The binding site on this target poses a mixed problem. Its core is a β-strand whose backbone can pair with a partner strand and whose side chains are largely greasy, with tryptophan and isoleucine prominent. Around that core lie charged and polar groups of both signs. A binder therefore had to satisfy backbone hydrogen bonds, cover a hydrophobic surface and place its own charges sensibly, all at once. The target was a DUF3850 domain-containing protein from Bacteria, and the sequence used may be only one domain of it. The binder was a small single-chain protein, a minibinder.

Target sequence: MRQHHDLKSIPDHFQPSTEGRKTFEIRKDDRNFQVGDTVTLHEYCYDYYTGRQVSGRISYIDRFAQQEGYVVFALEWIGMWIVQ

Starting binder sequence: QKITAFNNPSPDIDFPPPGPTGYLKGETKNYYIFEFKLKDKNSKIKVTVANSDGVEVKDAKIERDGGIVIIEISKKEIESSKKKYSIITVLPLN

Folding the sequences together gives this model.
Amino acid sequence: MRQHHDLKSIPDHFQPSTEGRKTFEIRKDDRNFQVGDTVTLHEYCYDYYTGRQVSGRISYIDRFAQQEGYVVFALEWIGMWIVQ
Amino acid sequence: QKITAFNNPSPDIDFPPPGPTGYLKGETKNYYIFEFKLKDKNSKIKVTVANSDGVEVKDAKIERDGGIVIIEISKKEIESSKKKYSIITVLPLN
């Protein structure tokens, strides 16, 4: 069964994702990320959520050359949310 | 978590936000299915859907059951745009 993950993303990292330039995340794998899982990034600025979100699914995962416990996963962004 | 926020804590583990959240729930042959969870089940809201070029998606179906909003968005209308994703705007109505 696929899982869903809600993750924080700071504005400097979030903006490229909305522009299609950043299609990956580097995260500590503390929740067993798998291909086919869904992800929503929530734009988070210092101590609050801005209301911008981007949602997609994991298309590829790699651990090559990462620090122990970290993974790189690629994302297909399918929707952006503007929540006011 | 001041140090975490101050040191830009991505890719750290995150808690779900306390506010409304959206996600890709699934898909059918012709539609992506999104779900949006409202914090307040009684909030009055307006939902609009555009493709990544900002063009309104005509074939979008919006249904609400309490604090859950289901949004079905035409794959065809999204795929015609440059970045091939939807922009879903949720506005409060007071």
């Amino acid at each position: 069964m696929r899982q869903h993950h809600d993750l924080k993303s700071i504005p400097d990292h979030f903006q490229p994702s909305t522009e299609g330039r950043k299609t990956f995340e580097i995260r500590k794998d503390d929740r067993n990320f798998q291909v086919g899982d869904t992800v929503t990034l929530h734009e988070y600025c210092y101590d609050y959520y801005t209301g911008r979100q981007v949602s997609g699914r994991i298309s590829y995962i790699d651990r090559f050359a990462q620090q122990e416990g970290y993974v790189v996963f690629a994302l297909e962004w399918i929707g952006m949310w503007i929540v006011q | 978590q001041k140090i975490t926020a101050f040191n830009n804590p991505s890719p750290d583990i995150d808690f779900p936000p306390p506010g409304p959240t959206g996600y890709l729930k699934g898909e059918t042959k012709n539609y992506y299915i999104f779900e949006f969870k409202l914090k307040d089940k009684n909030s009055k809201i307006k939902v609009t859907v555009a493709n990544s070029d900002g063009v309104e998606v005509k074939d979008a179906k919006i249904e609400r059951d309490g604090g859950i909003v289901i949004i079905e968005i035409s794959k065809k209308e999204i795929e015609s745009s440059k970045k091939k994703y939807s922009i879903i705007t949720v506005l409060p109505l007071n």

All structures and outcomes here were computed, not measured, so every effect on binding is a prediction.

In the starting model, the binder's strand 6 (S86 to P92) paired through its backbone with the target's I78, M80 and I82, and with Q84 near its end. On strand 2, F34 and F36 covered the target's W81 and its neighbors. On strand 1, E27 formed a salt bridge with the target's R57. Loop residues P18 and P20 reached the target's Y49 and Q53. This design was the first baseline.

The candidate G19L changed a loop glycine between P18 and P20, and was predicted to impair binding severely. G19 had made no steady contact with the target, and the model could not place L19 with any confidence. A bulky side chain may simply not have fitted in this tight loop. The baseline stayed as it was.

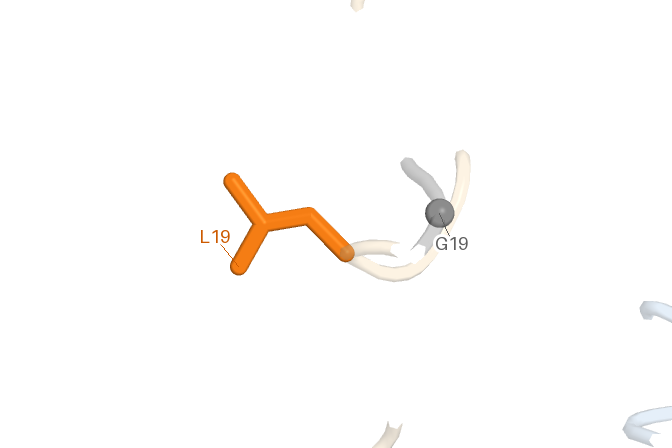
Close-up of G19L, with the old side chain in gray and the new one in orange; target residues are blue in these views, but none is close enough to be drawn here. Only one of the repeated predictions is pictured each time, with dashes for its possible hydrogen bonds; the text follows the consensus of the predictions, so the two can differ.

The next candidate, A60V/K83L, paired a strand 4 mutation with one in the loop before strand 6. It was predicted to improve binding and became the new baseline. Residue 60 touched nothing on the target before or after. K83 had lain against the target's E19, and L83 kept that contact despite losing the positive charge. The contacts do not explain the gain, and the two mutations were not tested apart, so neither can be credited.

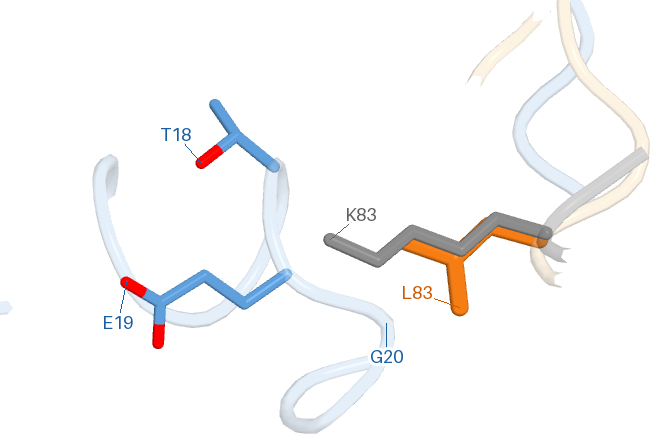
Close-up of K83L beside the target's T18, E19 and G20.

D14E lengthened an acidic loop side chain by one carbon. The calculation strongly disfavored it, and the baseline was kept. D14 had no steady contact with the target, while E14 grazed the target's K8 and Y49 in a pose that had moved. Since the charge was unchanged, the extra length may have been the problem.

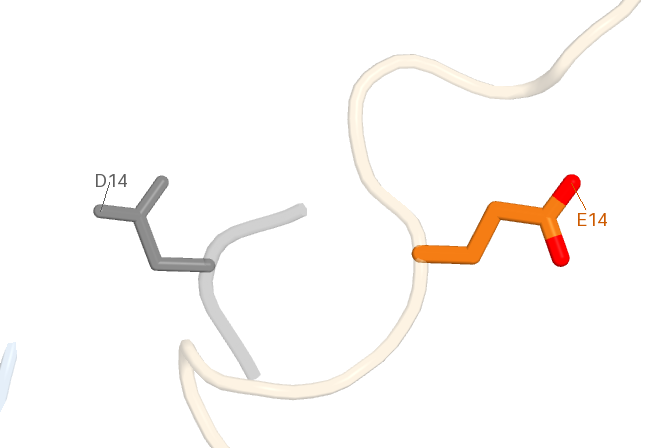
Close-up of D14E, with the old binder laid onto the new pose; no target residue is close enough to be drawn.

P20I swapped a loop proline for a branched aliphatic residue, and predicted binding was far weaker. I20 kept the backbone hydrogen bond to the target's Q53 and the contact with V83. Elsewhere, P17 came to touch Y49, but F36 lost V83 and the S86 side chain lost its hydrogen bond to the backbone of I78. The poorer cover of V83 may have contributed. The mutation was dropped.

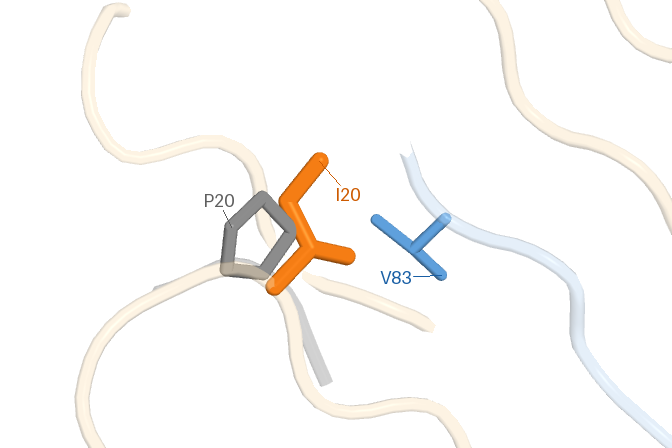
Close-up of P20I beside the target's V83.

S86A removed a hydroxyl group from the start of strand 6. It was predicted to stabilize the complex and was carried into the baseline. The side-chain hydrogen bond from S86 to the backbone of I78 was lost, while the backbone pairing with I78 and M80 remained. One inference is that a small nonpolar side chain suits this spot better than a polar one, even at the price of a hydrogen bond.

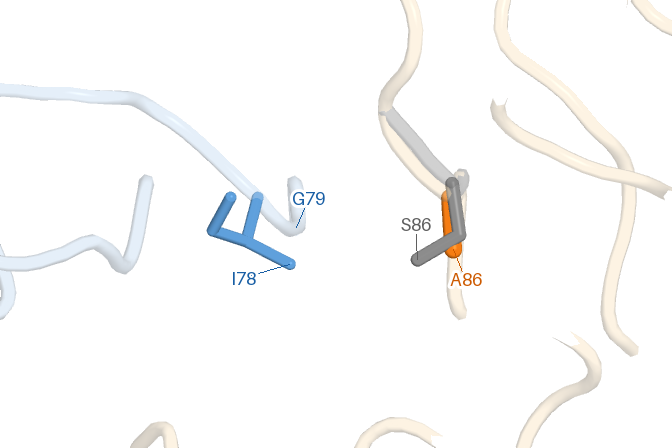
Close-up of S86A beside the target's I78 and G79.

T89I, further along strand 6, exchanged a threonine for a larger, fully nonpolar residue. The calculation disfavored it by a wide margin, so T89 stayed. Both side chains rested against the target's I82, and no other contact changed. The contacts therefore give no reason for the drop.

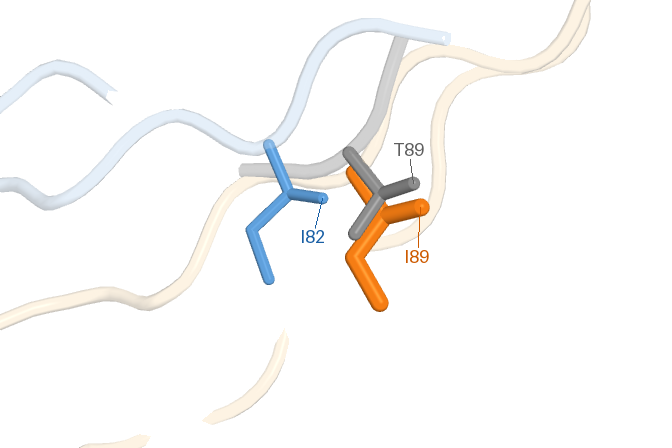
Close-up of T89I beside the target's I82.

S10H put an aromatic ring on a loop residue that had only grazed the target's K8. It was predicted to destabilize the complex severely, and the baseline did not change. The model gave no trustworthy placement for H10, so there are no new contacts to interpret. The much larger side chain may have been hard to accommodate.

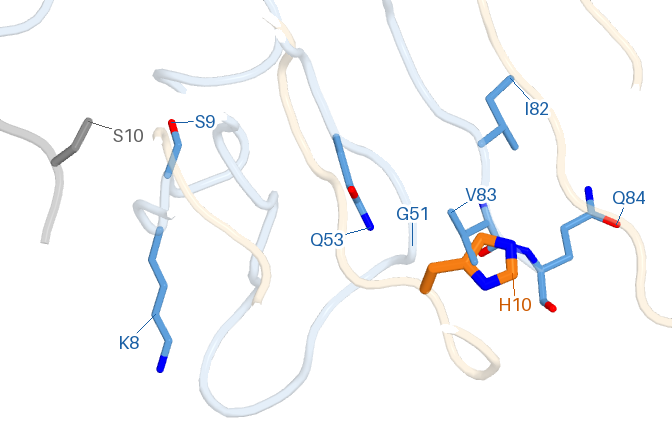
Close-up of S10H, laid onto the earlier design's pose, with the target's K8, S9, G51, Q53, I82, V83 and Q84.

F6Y/F34W combined a loop mutation with one on strand 2, and predicted binding was much weaker. Residue 6 had no steady target contact in either form. W34 kept F34's contacts with the target's I78, G79 and W81 and added S55, but the binder moved. Several new contacts appeared, including one between the binder's D12 and the target's K8, while G22 lost its backbone hydrogen bond to Q53. The larger ring at 34 may have forced the movement, though the pair was never separated. Neither mutation was kept.

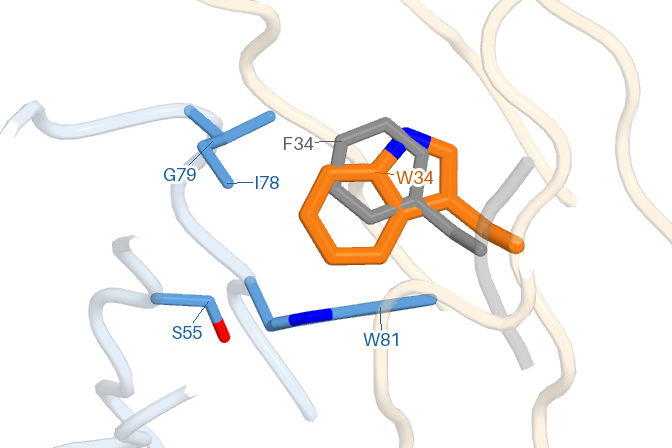
Close-up of F34W beside the target's S55, I78, G79 and W81.

F6I replaced the same loop phenylalanine with a smaller aliphatic residue. Predicted binding was essentially unchanged, and F6 was retained. Neither side chain held a steady contact with the target, which fits the flat result. This says nothing direct about tyrosine at position 6.

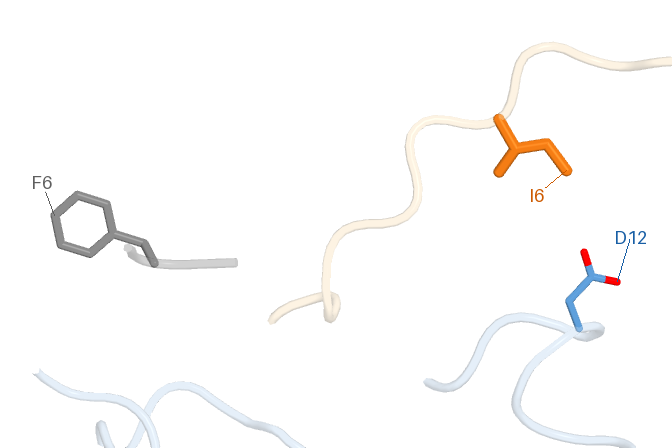
Close-up of F6I, with the old binder laid onto the new pose and the target's D12 drawn.

A86T brought a hydroxyl back to position 86, now with an added methyl group. It was predicted to impair binding severely, and A86 stayed in the baseline. The backbone pairing with I78 and M80 survived, but the pose moved. Threonine is both larger and more polar than alanine, and either property may have counted against it.

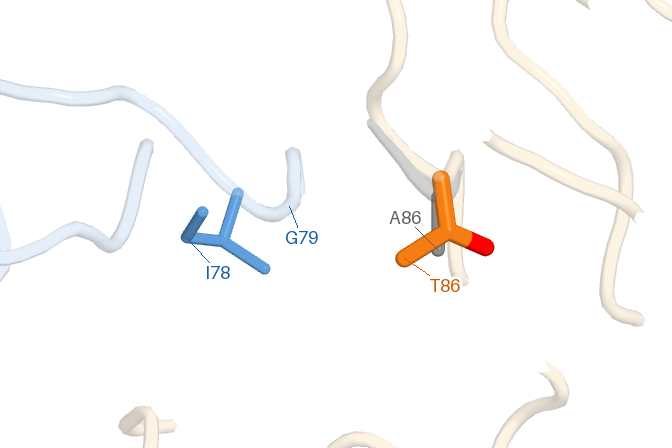
Close-up of A86T beside the target's I78 and G79.

F36V cut an aromatic side chain on strand 2 down to a small aliphatic one. The calculation strongly disfavored it, and F36 was kept. F36 had covered both W81 and V83 of the target, whereas V36 reached only W81. The binder's F15 also lost K8, and V90 lost its backbone pairing with Q84. The smaller side chain probably left too much of the greasy surface uncovered.

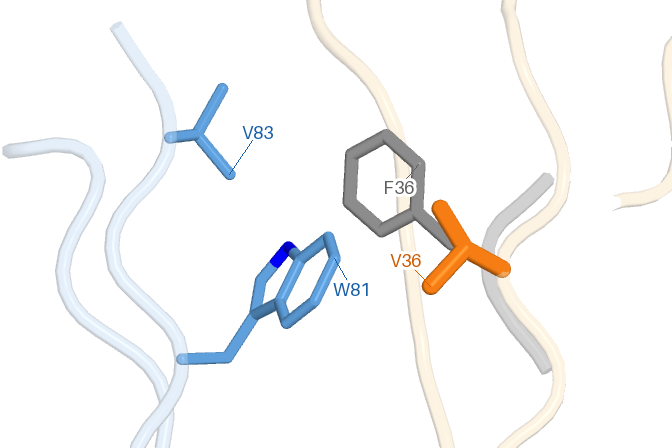
Close-up of F36V beside the target's W81 and V83.

P18W placed a large aromatic residue in the loop facing the target's Y49, and predicted binding fell sharply. P18 had sat firmly against Y49. W18 merely brushed it, and the binder shifted. Extra aromatic surface did not bring extra contact, perhaps because the side chain was too big for the space. P18 remained.

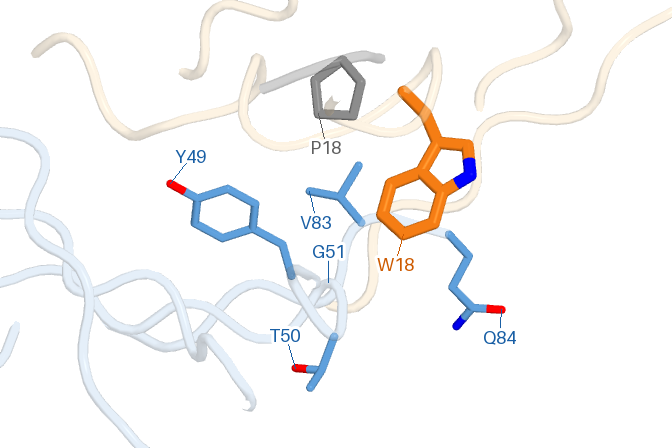
Close-up of P18W, with the old binder laid onto the new pose, beside the target's Y49, T50, G51, V83 and Q84.

P92N changed the residue near the end of strand 6. It was favored by the calculation and joined the baseline. P92 had touched the target's Q84 through its side chain, while N92 paired with Q84 backbone to backbone. Proline lacks the backbone N–H that asparagine has, which may be why this pairing appeared only after the change.

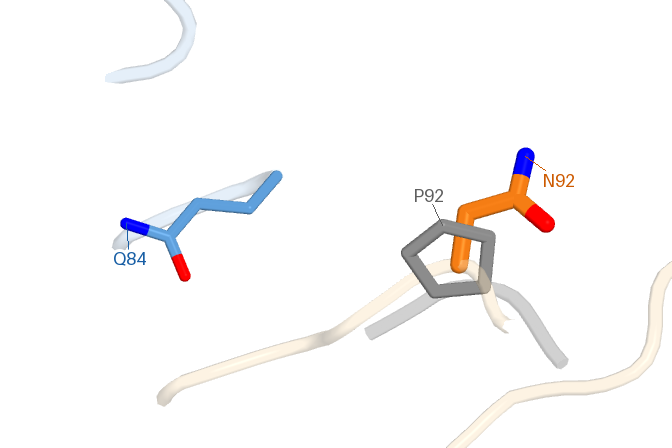
Close-up of P92N beside the target's Q84.

E27Q kept nearly the same size on strand 1 but removed the negative charge. It was predicted to weaken binding, by a clear though not extreme margin, so E27 stayed. E27 had formed a salt bridge with the target's R57, and Q27 only skimmed that residue. Loss of the charge attraction is the likely reason.

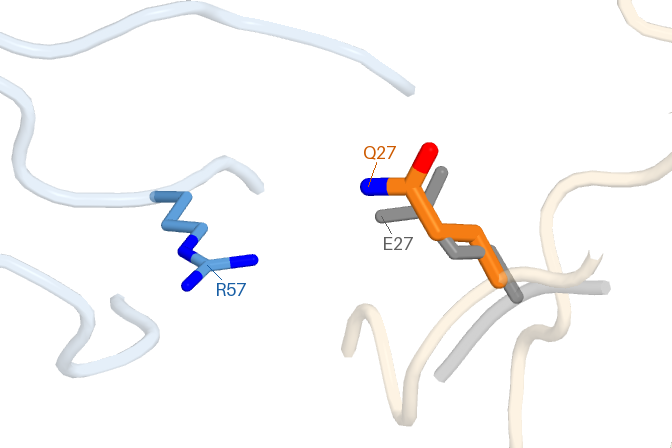
Close-up of E27Q beside the target's R57.

P9L/V90F joined a loop mutation to one on strand 6, and was predicted to destabilize the complex severely. L9 gained contacts with the target's I26, R27 and Y70. V90, however, had paired through its backbone with I82 and Q84, and F90 lost both pairings. P17's contact with D6, G22's backbone hydrogen bond to S55 and F36's contact with V83 also went. The lost strand pairing is a plausible cause, but the two mutations came together. Both were rejected.

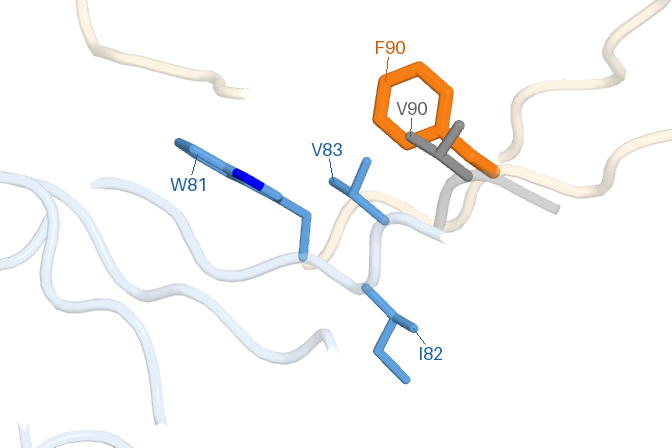
Close-up of V90F beside the target's W81, I82 and V83.

Y23W/Y32K altered strands 1 and 2 together, and predicted binding was far weaker. Y23 had lain against the target's H4 and Y32 against I78. In a different pose, W23 met W81 and V83 instead, while K32 held no steady contact. Trading an aromatic ring for a charged chain beside I78 may have hurt, but the pair cannot be untangled. The baseline kept both tyrosines.

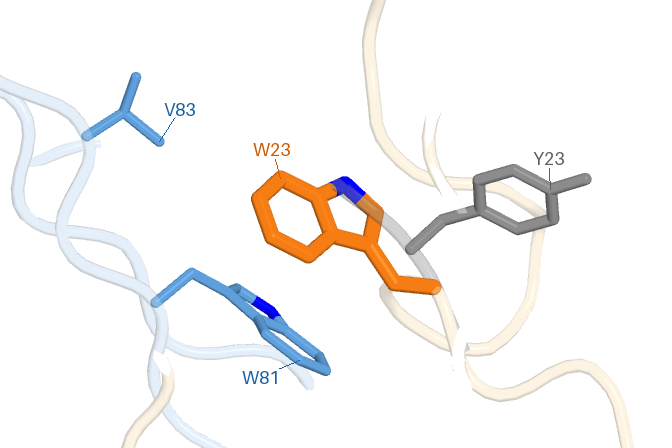
Close-up of Y23W, with the old binder laid onto the new pose, beside the target's W81 and V83.

F15E put a negative charge in the loop where F15 had lightly touched the target's D6. The calculation rated it about level with the baseline, and F15 was retained. E15 made no steady contact, although P20 gained one with V83. The original contact was slight, so there was probably little to lose.

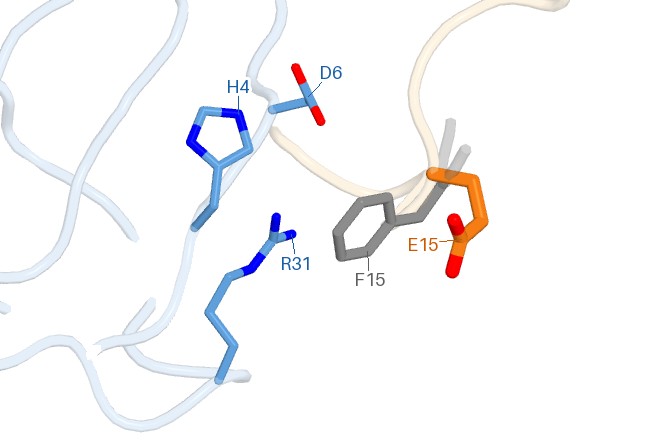
Close-up of F15E beside the target's H4, D6 and R31.

A86L tested a large nonpolar side chain at position 86. It was predicted to impair binding severely, and A86 was kept. The backbone pairing with I78 and M80 was still present, so the listed contacts do not show what went wrong. Size is the likeliest culprit, since leucine is as nonpolar as alanine but much bulkier.

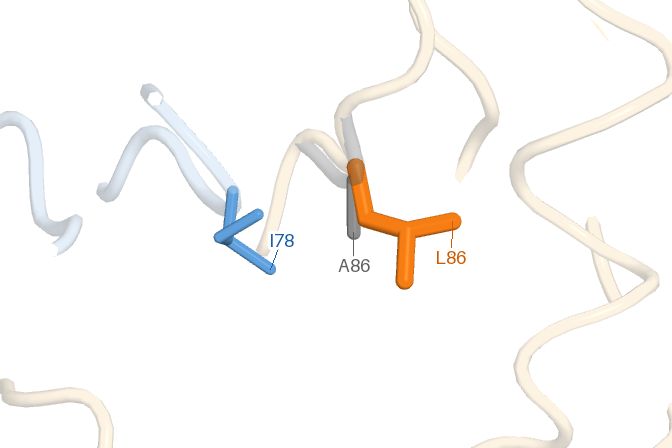
Close-up of A86L beside the target's I78.

The best design overall was thus the start carrying A60V, K83L, S86A and P92N. Its predicted binding was far stronger than that of the starting design, and its modeled interface was confident.

Final binder sequence: QKITAFNNPSPDIDFPPPGPTGYLKGETKNYYIFEFKLKDKNSKIKVTVANSDGVEVKDVKIERDGGIVIIEISKKEIESSKLKYAIITVLNLN

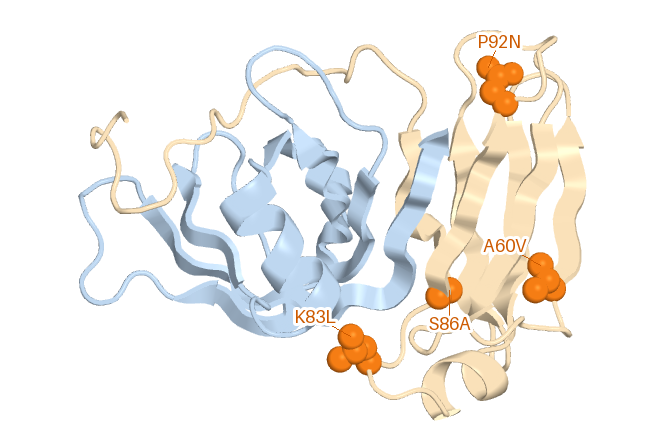
The whole final complex, with the target in pale blue, the binder in pale orange, and the side chains that differ from the start as orange spheres.

What this target wants, as far as the predictions go, is first a well-paired strand. Binder residues 86 to 92 carry this role against the target's I78 to Q84. Position 86 favored a small nonpolar side chain: alanine outranked serine, and both threonine and leucine fared badly. Position 89 favored threonine over isoleucine for reasons the contacts do not show. Position 92 favored asparagine, which can pair where proline did not. Valine at 90 looks worth keeping, though its replacement was tested only alongside another mutation.

The greasy surface around W81 and V83 calls for aromatic cover. Phenylalanine at 36 was clearly preferred to valine. Phenylalanine at 34 and the tyrosines at 23 and 32 also make contacts worth preserving, but their replacements were tested only in pairs. Opposite R57, position 27 needs a negative charge. Near E19, leucine at 83 was part of a favorable pair, so its own share is unknown.

The predictions also favor leaving the loop at D14, P18, G19 and P20 alone, along with S10, since every replacement tried there scored far worse. Larger side chains in particular are best avoided at these positions. F6 and F15 look more forgiving: isoleucine at 6 and glutamate at 15 changed little.